User: What surface of the target does this binder cover? The target is a PTS EIIA type-2 domain-containing protein from Bacilli, and the design is a 70-residue minibinder.

Target: MEFTLDNILLNCHAKEKKELLSIIADHAERIGVSTDSRALFTDFIAREEEGMTGLQDGFAIPHAKSSAVNQVTVFYVRNESVLFDWETFDEQGVKHIFALLVPIAEQGTKHIEMLSKLATALMEDHFKQKVSNSMNEQELADVIEQAMNGVEVE

Starting binder: LRNYDAEKVGMTKEEFVRVAREFIRAADGKATAEKSDTLVRYVLEQPGVNADNLVLHLAAAYVAWKRARQ

Structure prediction before any mutation:
Amino acid sequence: MEFTLDNILLNCHAKEKKELLSIIADHAERIGVSTDSRALFTDFIAREEEGMTGLQDGFAIPHAKSSAVNQVTVFYVRNESVLFDWETFDEQGVKHIFALLVPIAEQGTKHIEMLSKLATALMEDHFKQKVSNSMNEQELADVIEQAMNGVEVE
Amino acid sequence: LRNYDAEKVGMTKEEFVRVAREFIRAADGKATAEKSDTLVRYVLEQPGVNADNLVLHLAAAYVAWKRARQ
Repeated sequence: MEFTLDNILLNCHAKEKKELLSIIADHAERIGVSTDSRALFTDFIAREEEGMTGLQDGFAIPHAKSSAVNQVTVFYVRNESVLFDWETFDEQGVKHIFALLVPIAEQGTKHIEMLSKLATALMEDHFKQKVSNSMNEQELADVIEQAMNGVEVE
Repeated sequence: LRNYDAEKVGMTKEEFVRVAREFIRAADGKATAEKSDTLVRYVLEQPGVNADNLVLHLAAAYVAWKRARQ
């Protein structure tokens, strides 16, 4: 998976979880990975109703399997405020979002593979600290792409 | 306890345990079998866990476990 500056949204000002998911869906359509932001938003909401997507330390992995998505896509999104209406395992709210978008045709194996890579990266304190503290979009893109490829460099 | 519902989870219990162990081993190559089994059992007992969300539950449980042992 290629991770570029189009995959990074800093300085979002959502007041609620649903507003952030709407911002993500709109961006996906804007850059051409989604054909219908409203359908994608609905698919995000449907998944949120199935169970928790918030983790610890302000991180969440909202994800959608959608006919409105034309390629597997990951966004890193940082909201300016903490969103406390996002249920998490540590009750700290959400500020850092890794959104996973998957075409319906790839919802089986590719969905689990990508979700596993994101979850594995978020098990590492160093990765979370580097992502949380970086203000450089290119550095974020490089760090996240490297983590998503699962390559460890000696 | 035998509270595992394969139809709701979307995989057999044996598949779930195997996938979960592989996930933990890939994420933490130093995890012992005892640590892995404890995390897997904890996650198996959480409401709403299924094939699509099990890795989120495992990751969250692992982080909580790691911090309790620090």

Model: It covers a helical face carrying target Leu115, Ala119 and Met123, along with loop residues Leu55, Gln56 and Phe89. Binder helix 3 supplies most of the contacts, including salt bridges from its Asp52 to target Lys65 and from its Arg67 to target Asp57 and Asp125. All structures and outcomes here are computed, not measured. Each variant is compared with the parent, the best design up to that point.

User: What does Gln70Arg do at the binder's tail, where the glutamine has no lasting contact with the target?

Model: The variant ranks lower. The model cannot place it reliably on the target, and the contacts do not explain why.

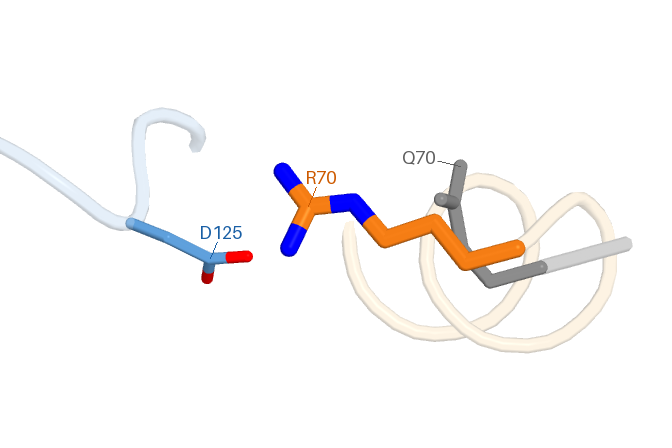
Gln70Arg overlaid on the parent's pose near target Asp125, with the old side chain gray, the new one orange and target residues blue. These views use one predicted model apiece and draw its polar contacts as dashes; some don't hold up in repeat predictions, and the text doesn't count them.

User: Binder Val63, in helix 3, rests against target Gln56 and Met123. What about Val63Phe?

Model: Predicted affinity decreases, and no dependable binding arrangement emerges. The ring may be too large for the space that valine fills.

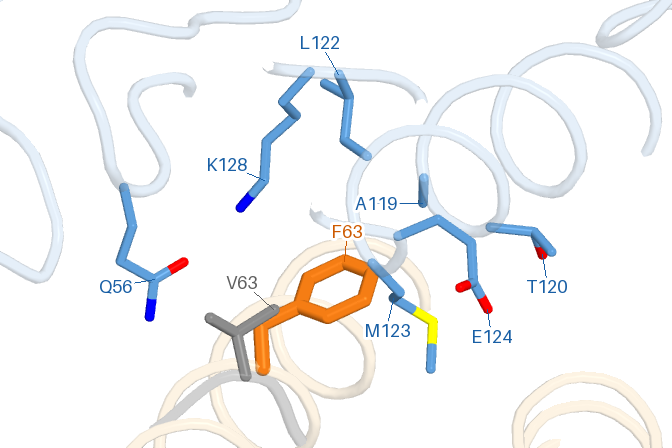
Val63Phe overlaid on the parent's pose, with target residues including Gln56, Leu122 and Met123.

User: And Leu44Arg, in binder helix 2, where the leucine makes no consistent target contact?

Model: The modelled interaction gets much stronger, and this variant becomes the parent. Arg44 itself only grazes target Gly108, Thr109, Ile112 and Glu113, but contacts shift elsewhere. Binder Leu1 now meets target Phe89, and binder Thr32 lies against target Thr120 and hydrogen-bonds to Glu124. Binder Phe23, Ala27 and Leu56 lose their respective contacts with target Ser116, Met123 and Ile61. A positive charge near Glu113 may help seat helix 2.

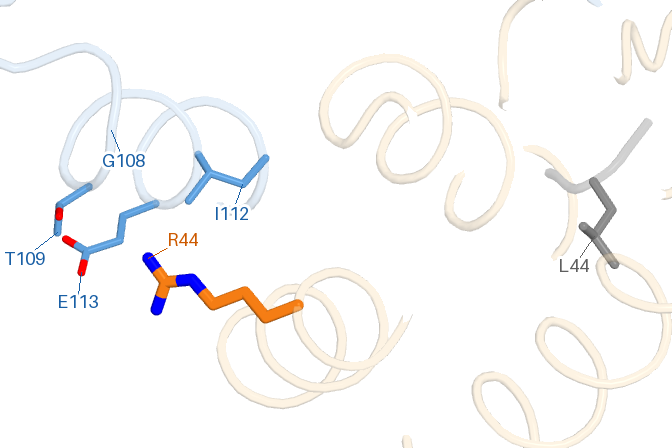
Leu44Arg with the earlier binder overlaid on the new pose, beside target Gly108, Thr109, Ile112 and Glu113.

User: In this parent, binder Gln70 brushes target Asp125. How does Gln70Arg fare here?

Model: It ranks about level, so the edit is not kept. Arg70 forms a salt bridge with Asp125, perhaps worth little on a mobile chain end. The same edit ranks lower in the starting design, so its effect depends on the background.

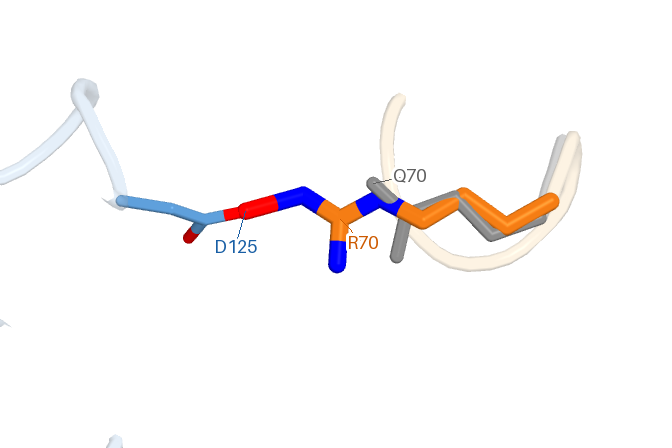
Gln70Arg beside target Asp125.

User: Binder Ser36, in helix 2, sits against target Lys117 and Thr120 and hydrogen-bonds to the Lys117 backbone. What happens with Ser36Leu?

Model: The variant is less likely to bind, by the model. Leu36 contacts target Ser116 instead. Binder Thr32 loses its hydrogen bonds to target Glu124 and Glu152, while binder Lys66 gains one to the backbone of target Met123. The larger side chain probably displaces this end of helix 2.

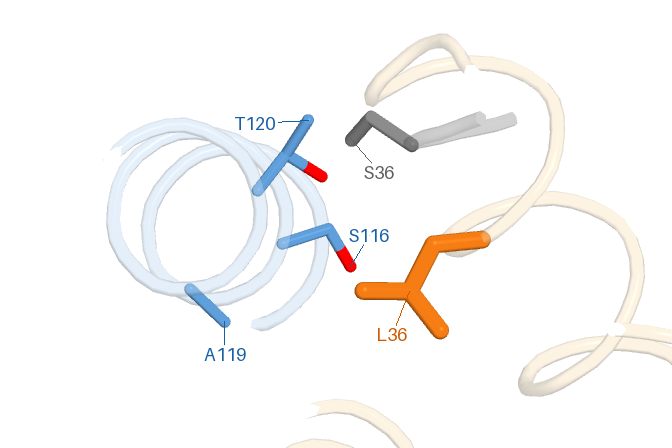
Ser36Leu with the earlier binder overlaid on the new pose, near target Ser116, Ala119 and Thr120.

User: One turn along, binder Val40 lightly touches target Ile112, Glu113 and Ser116. What does Val40Lys do?

Model: Predicted affinity hardly moves, and the parent stays. Lys40 lies against Ile112 and Glu113, but binder Ser36 loses its hydrogen bond to target Lys117, and binder Leu39 its packing with target Thr120. The gains and losses may cancel.

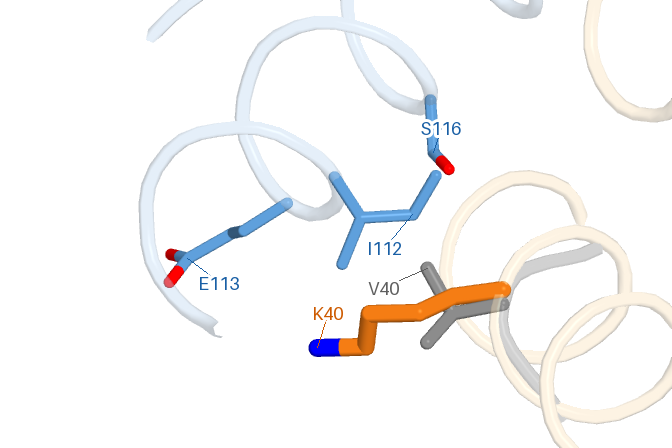
Val40Lys with target Ile112, Glu113 and Ser116.

User: Binder Asp52, in helix 3, pairs with target Lys65, hydrogen-bonds to His111 and contacts Leu115. What about Asp52Lys?

Model: It ranks far lower, with no trustworthy placement on the target. Reversing the charge presumably replaces the salt bridge with repulsion from Lys65, and it removes a hydrogen-bond acceptor for His111.

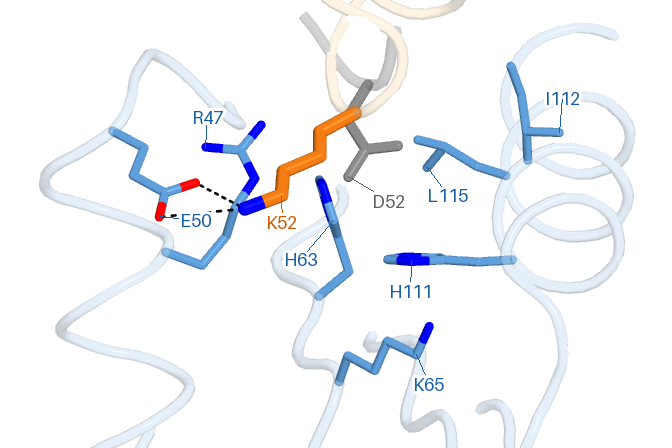
Asp52Lys among target residues including Arg47, Lys65, His111 and Leu115.

User: And Leu56Arg, in the same helix, where the leucine nestles against target Thr53 and Leu55?

Model: Predicted affinity decreases sharply, and the position of the binder becomes uncertain. This partly nonpolar patch probably cannot compensate a charged group for the water it must shed.

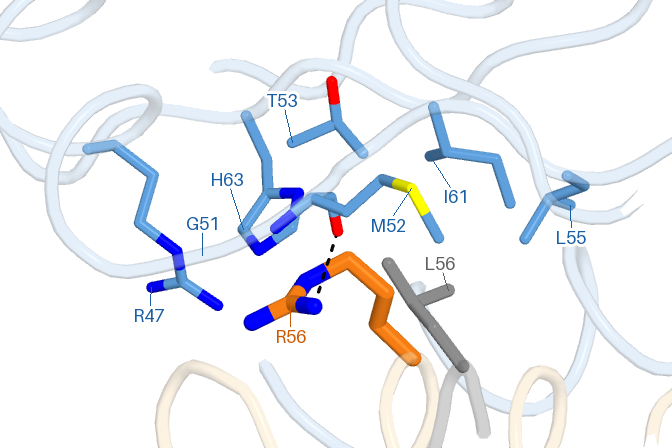
Leu56Arg with target residues including Arg47, Thr53, Leu55 and Ile61.

User: Binder Arg44 skims target Gly108, Thr109, Ile112 and Glu113. How does Arg44Lys compare?

Model: The modelled interaction is about as strong, and arginine is retained. Lys44 makes only glancing contact with Thr109 and Ile112, which suggests that either long, positive side chain serves here.

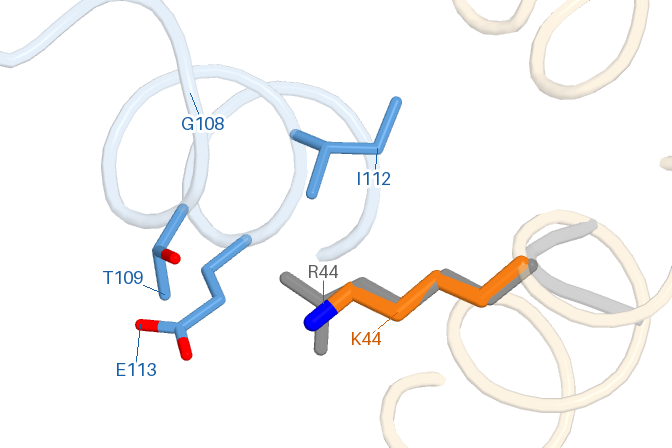
Arg44Lys near target Gly108, Thr109, Ile112 and Glu113.

User: Binder Tyr62, in helix 3, leans on target Met123. What comes of Tyr62Trp?

Model: The ranking is essentially unchanged, so tyrosine stays. Trp62 also lies against Met123, and either aromatic face seems to suit the methionine.

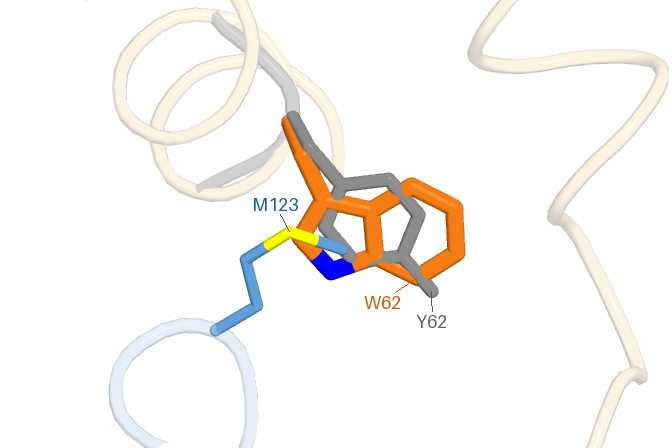
Tyr62Trp beside target Met123.

User: What about Tyr62Ile, at that same contact?

Model: The modelled interaction gets weaker. Ile62 still reaches target Met123, and binder Lys66 gains a hydrogen bond to that residue's backbone. However, binder Thr32, Lys35 and Leu39 lose their respective contacts with target Glu124, Met123 and Thr120. A broad ring may support the seating of helix 2 in a way that isoleucine cannot.

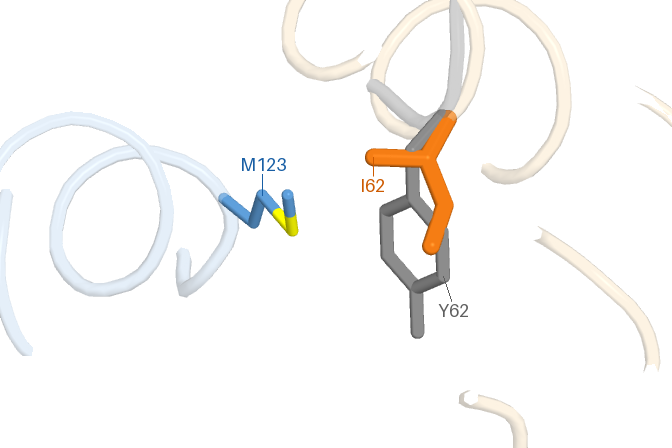
Tyr62Ile beside target Met123.

User: Binder Val55, also in helix 3, fits against target Ile112 and Leu115. How does Val55Tyr do?

Model: By the model, this variant is far less likely to bind. It has no well-defined bound arrangement, probably because tyrosine is too bulky for the close fit between the helices.

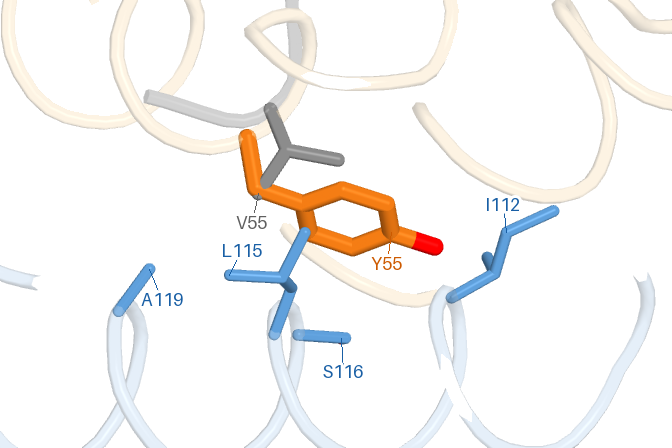
Val55Tyr with target Ile112, Leu115, Ser116 and Ala119.

User: What does Arg44Tyr do, given the arginine's light contacts around target Thr109 and Glu113?

Model: The variant ranks much lower and cannot be placed with confidence. Arginine and lysine both outrank leucine and tyrosine here, which points to a preference for a flexible positive side chain, though such light contacts do not fully explain so large an effect.

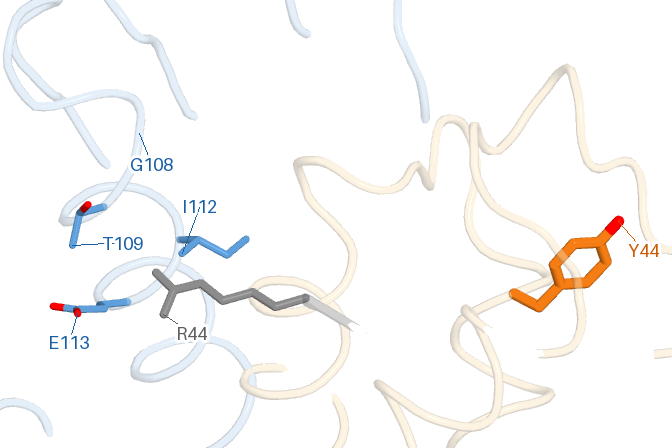
Arg44Tyr overlaid on the parent's pose, near target Gly108, Thr109, Ile112 and Glu113.

User: Binder Asn50, in the loop before helix 3, just reaches target Glu50. What about Asn50His?

Model: Predicted affinity stays about the same, and the edit is dropped. His50 hydrogen-bonds to target Glu50, but that bond may merely replace one with water.

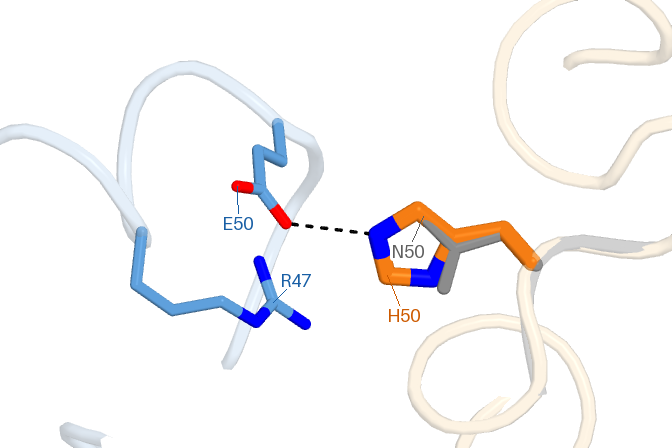
Asn50His near target Arg47 and Glu50.

User: And Val40Ile, where the binder's valine grazes target Ile112, Glu113 and Ser116?

Model: It ranks alongside the parent without replacing it. Ile40 settles against Glu113 and Ser116, while binder Ser36 loses its hydrogen bond to target Lys117, and binder Leu56 its contact with target Thr53. As with lysine, closer packing here seems to be offset elsewhere.

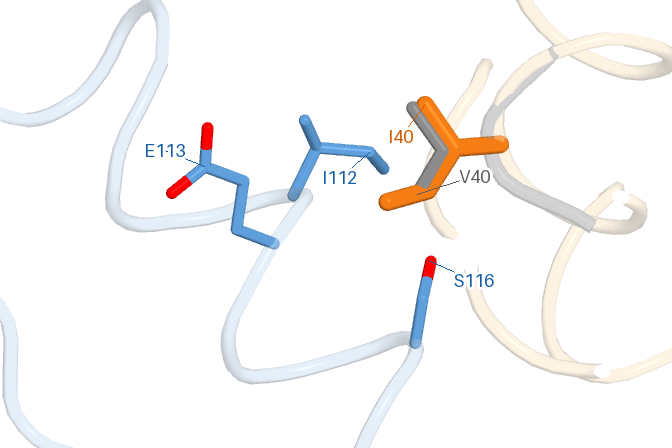
Val40Ile with target Ile112, Glu113 and Ser116.

User: What happens with Leu56Lys, at the binder leucine that contacts target Thr53 and Leu55?

Model: The modelled interaction gets far weaker. Lys56 gives up that packing and only brushes target Arg47, Glu50, Met52 and Phe89. Binder Thr32, Lys35 and Val55 also lose their respective contacts with target Glu152, Met123 and Ile112. Together with Leu56Arg, this suggests that the patch needs a nonpolar partner.

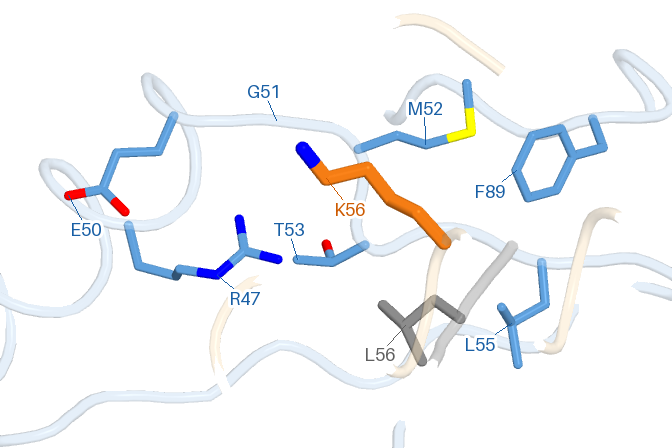
Leu56Lys among target residues including Arg47, Glu50, Thr53, Leu55 and Phe89.

User: Binder Leu39, in helix 2, lies across target Ser116 and Thr120. What does Leu39Val do?

Model: The variant is about as likely to bind, by the model, and leucine stays. Val39 reaches the same residues, so a shorter nonpolar side chain appears sufficient.

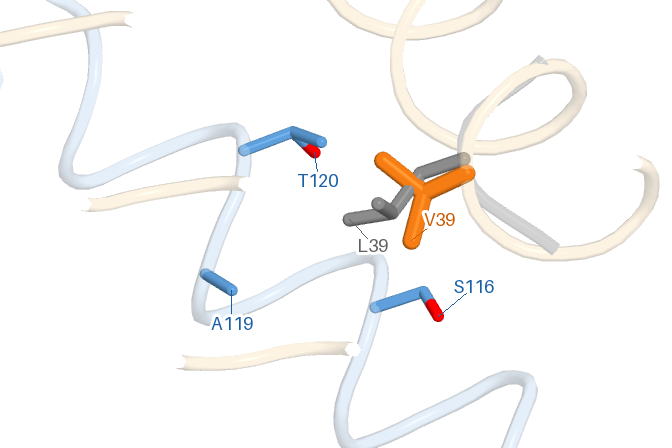
Leu39Val with target Ser116, Ala119 and Thr120.

User: Binder Ala31, in the loop before helix 2, has a faint contact with target Glu152. How about Ala31Ser?

Model: Predicted affinity increases, making this the new parent. Ser31 has no persistent target contact, so direct contacts do not explain the gain. Serine often caps the start of a helix and might steady helix 2, but that is conjecture.

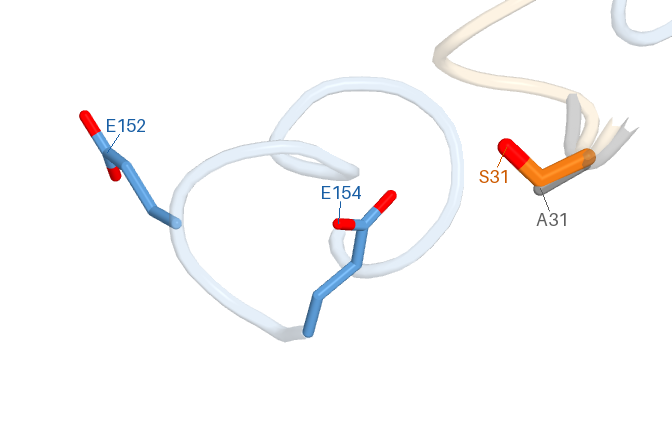
Ala31Ser near target Glu152 and Glu154.

User: Binder Arg2, in the N-terminal loop, forms a salt bridge with target Glu91. What does Arg2Leu do?

Model: The modelled interaction changes little, and the edit is not kept. Leu2 only skims target Phe89, and binder Asn3 loses both its packing with Phe89 and its hydrogen bond to that residue's backbone. These peripheral contacts, like the lost salt bridge, apparently contribute little.

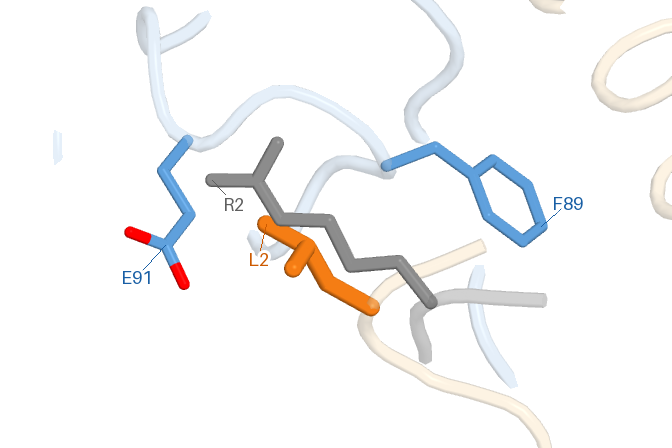
Arg2Leu near target Phe89 and Glu91.

User: Which design is best overall?

Model: The one carrying Leu44Arg and Ala31Ser. It ranks far higher than the starting design and has a confidently predicted interface, in which binder Arg44 forms a salt bridge with target Glu113.

Final binder: LRNYDAEKVGMTKEEFVRVAREFIRAADGKSTAEKSDTLVRYVREQPGVNADNLVLHLAAAYVAWKRARQ

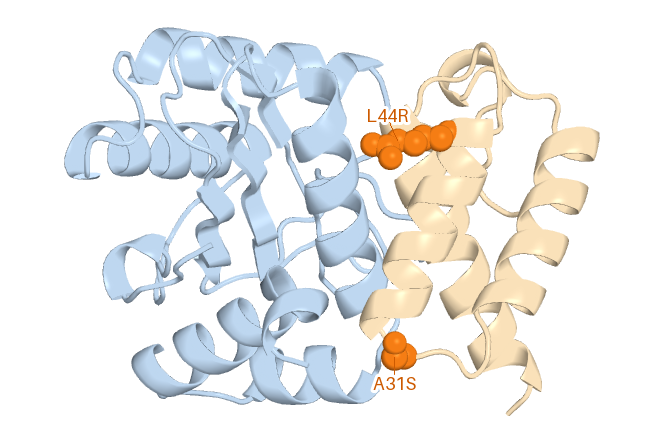
The whole final complex, with the target pale blue, the binder pale orange and the side chains that differ from the start as orange spheres.

User: What does this target want from a binder?

Model: The predictions favor a closely fitting nonpolar face on binder helix 3: compact Val55 against target Ile112 and Leu115, Leu56 against target Thr53 and Leu55, and Val63 against target Gln56 and Met123. An aromatic ring at binder position 62 also suits Met123. At one end of this face, acidic binder Asp52 meets target Lys65 and His111. At the other, binder Arg67 pairs with target Asp57 and Asp125, though no variant tests it.

On binder helix 2, they favor arginine or lysine at position 44 near target Glu113, serine over leucine at 36, and serine just ahead of the helix at 31. Positions 39 and 40 allow some variation.

The changes to avoid, by the model, are positive charge at binder positions 52 and 56, large rings at 55 and 63, leucine or tyrosine at 44, and loss of the ring at 62. Extra salt bridges or hydrogen bonds from the binder's loops and ends do little for predicted affinity.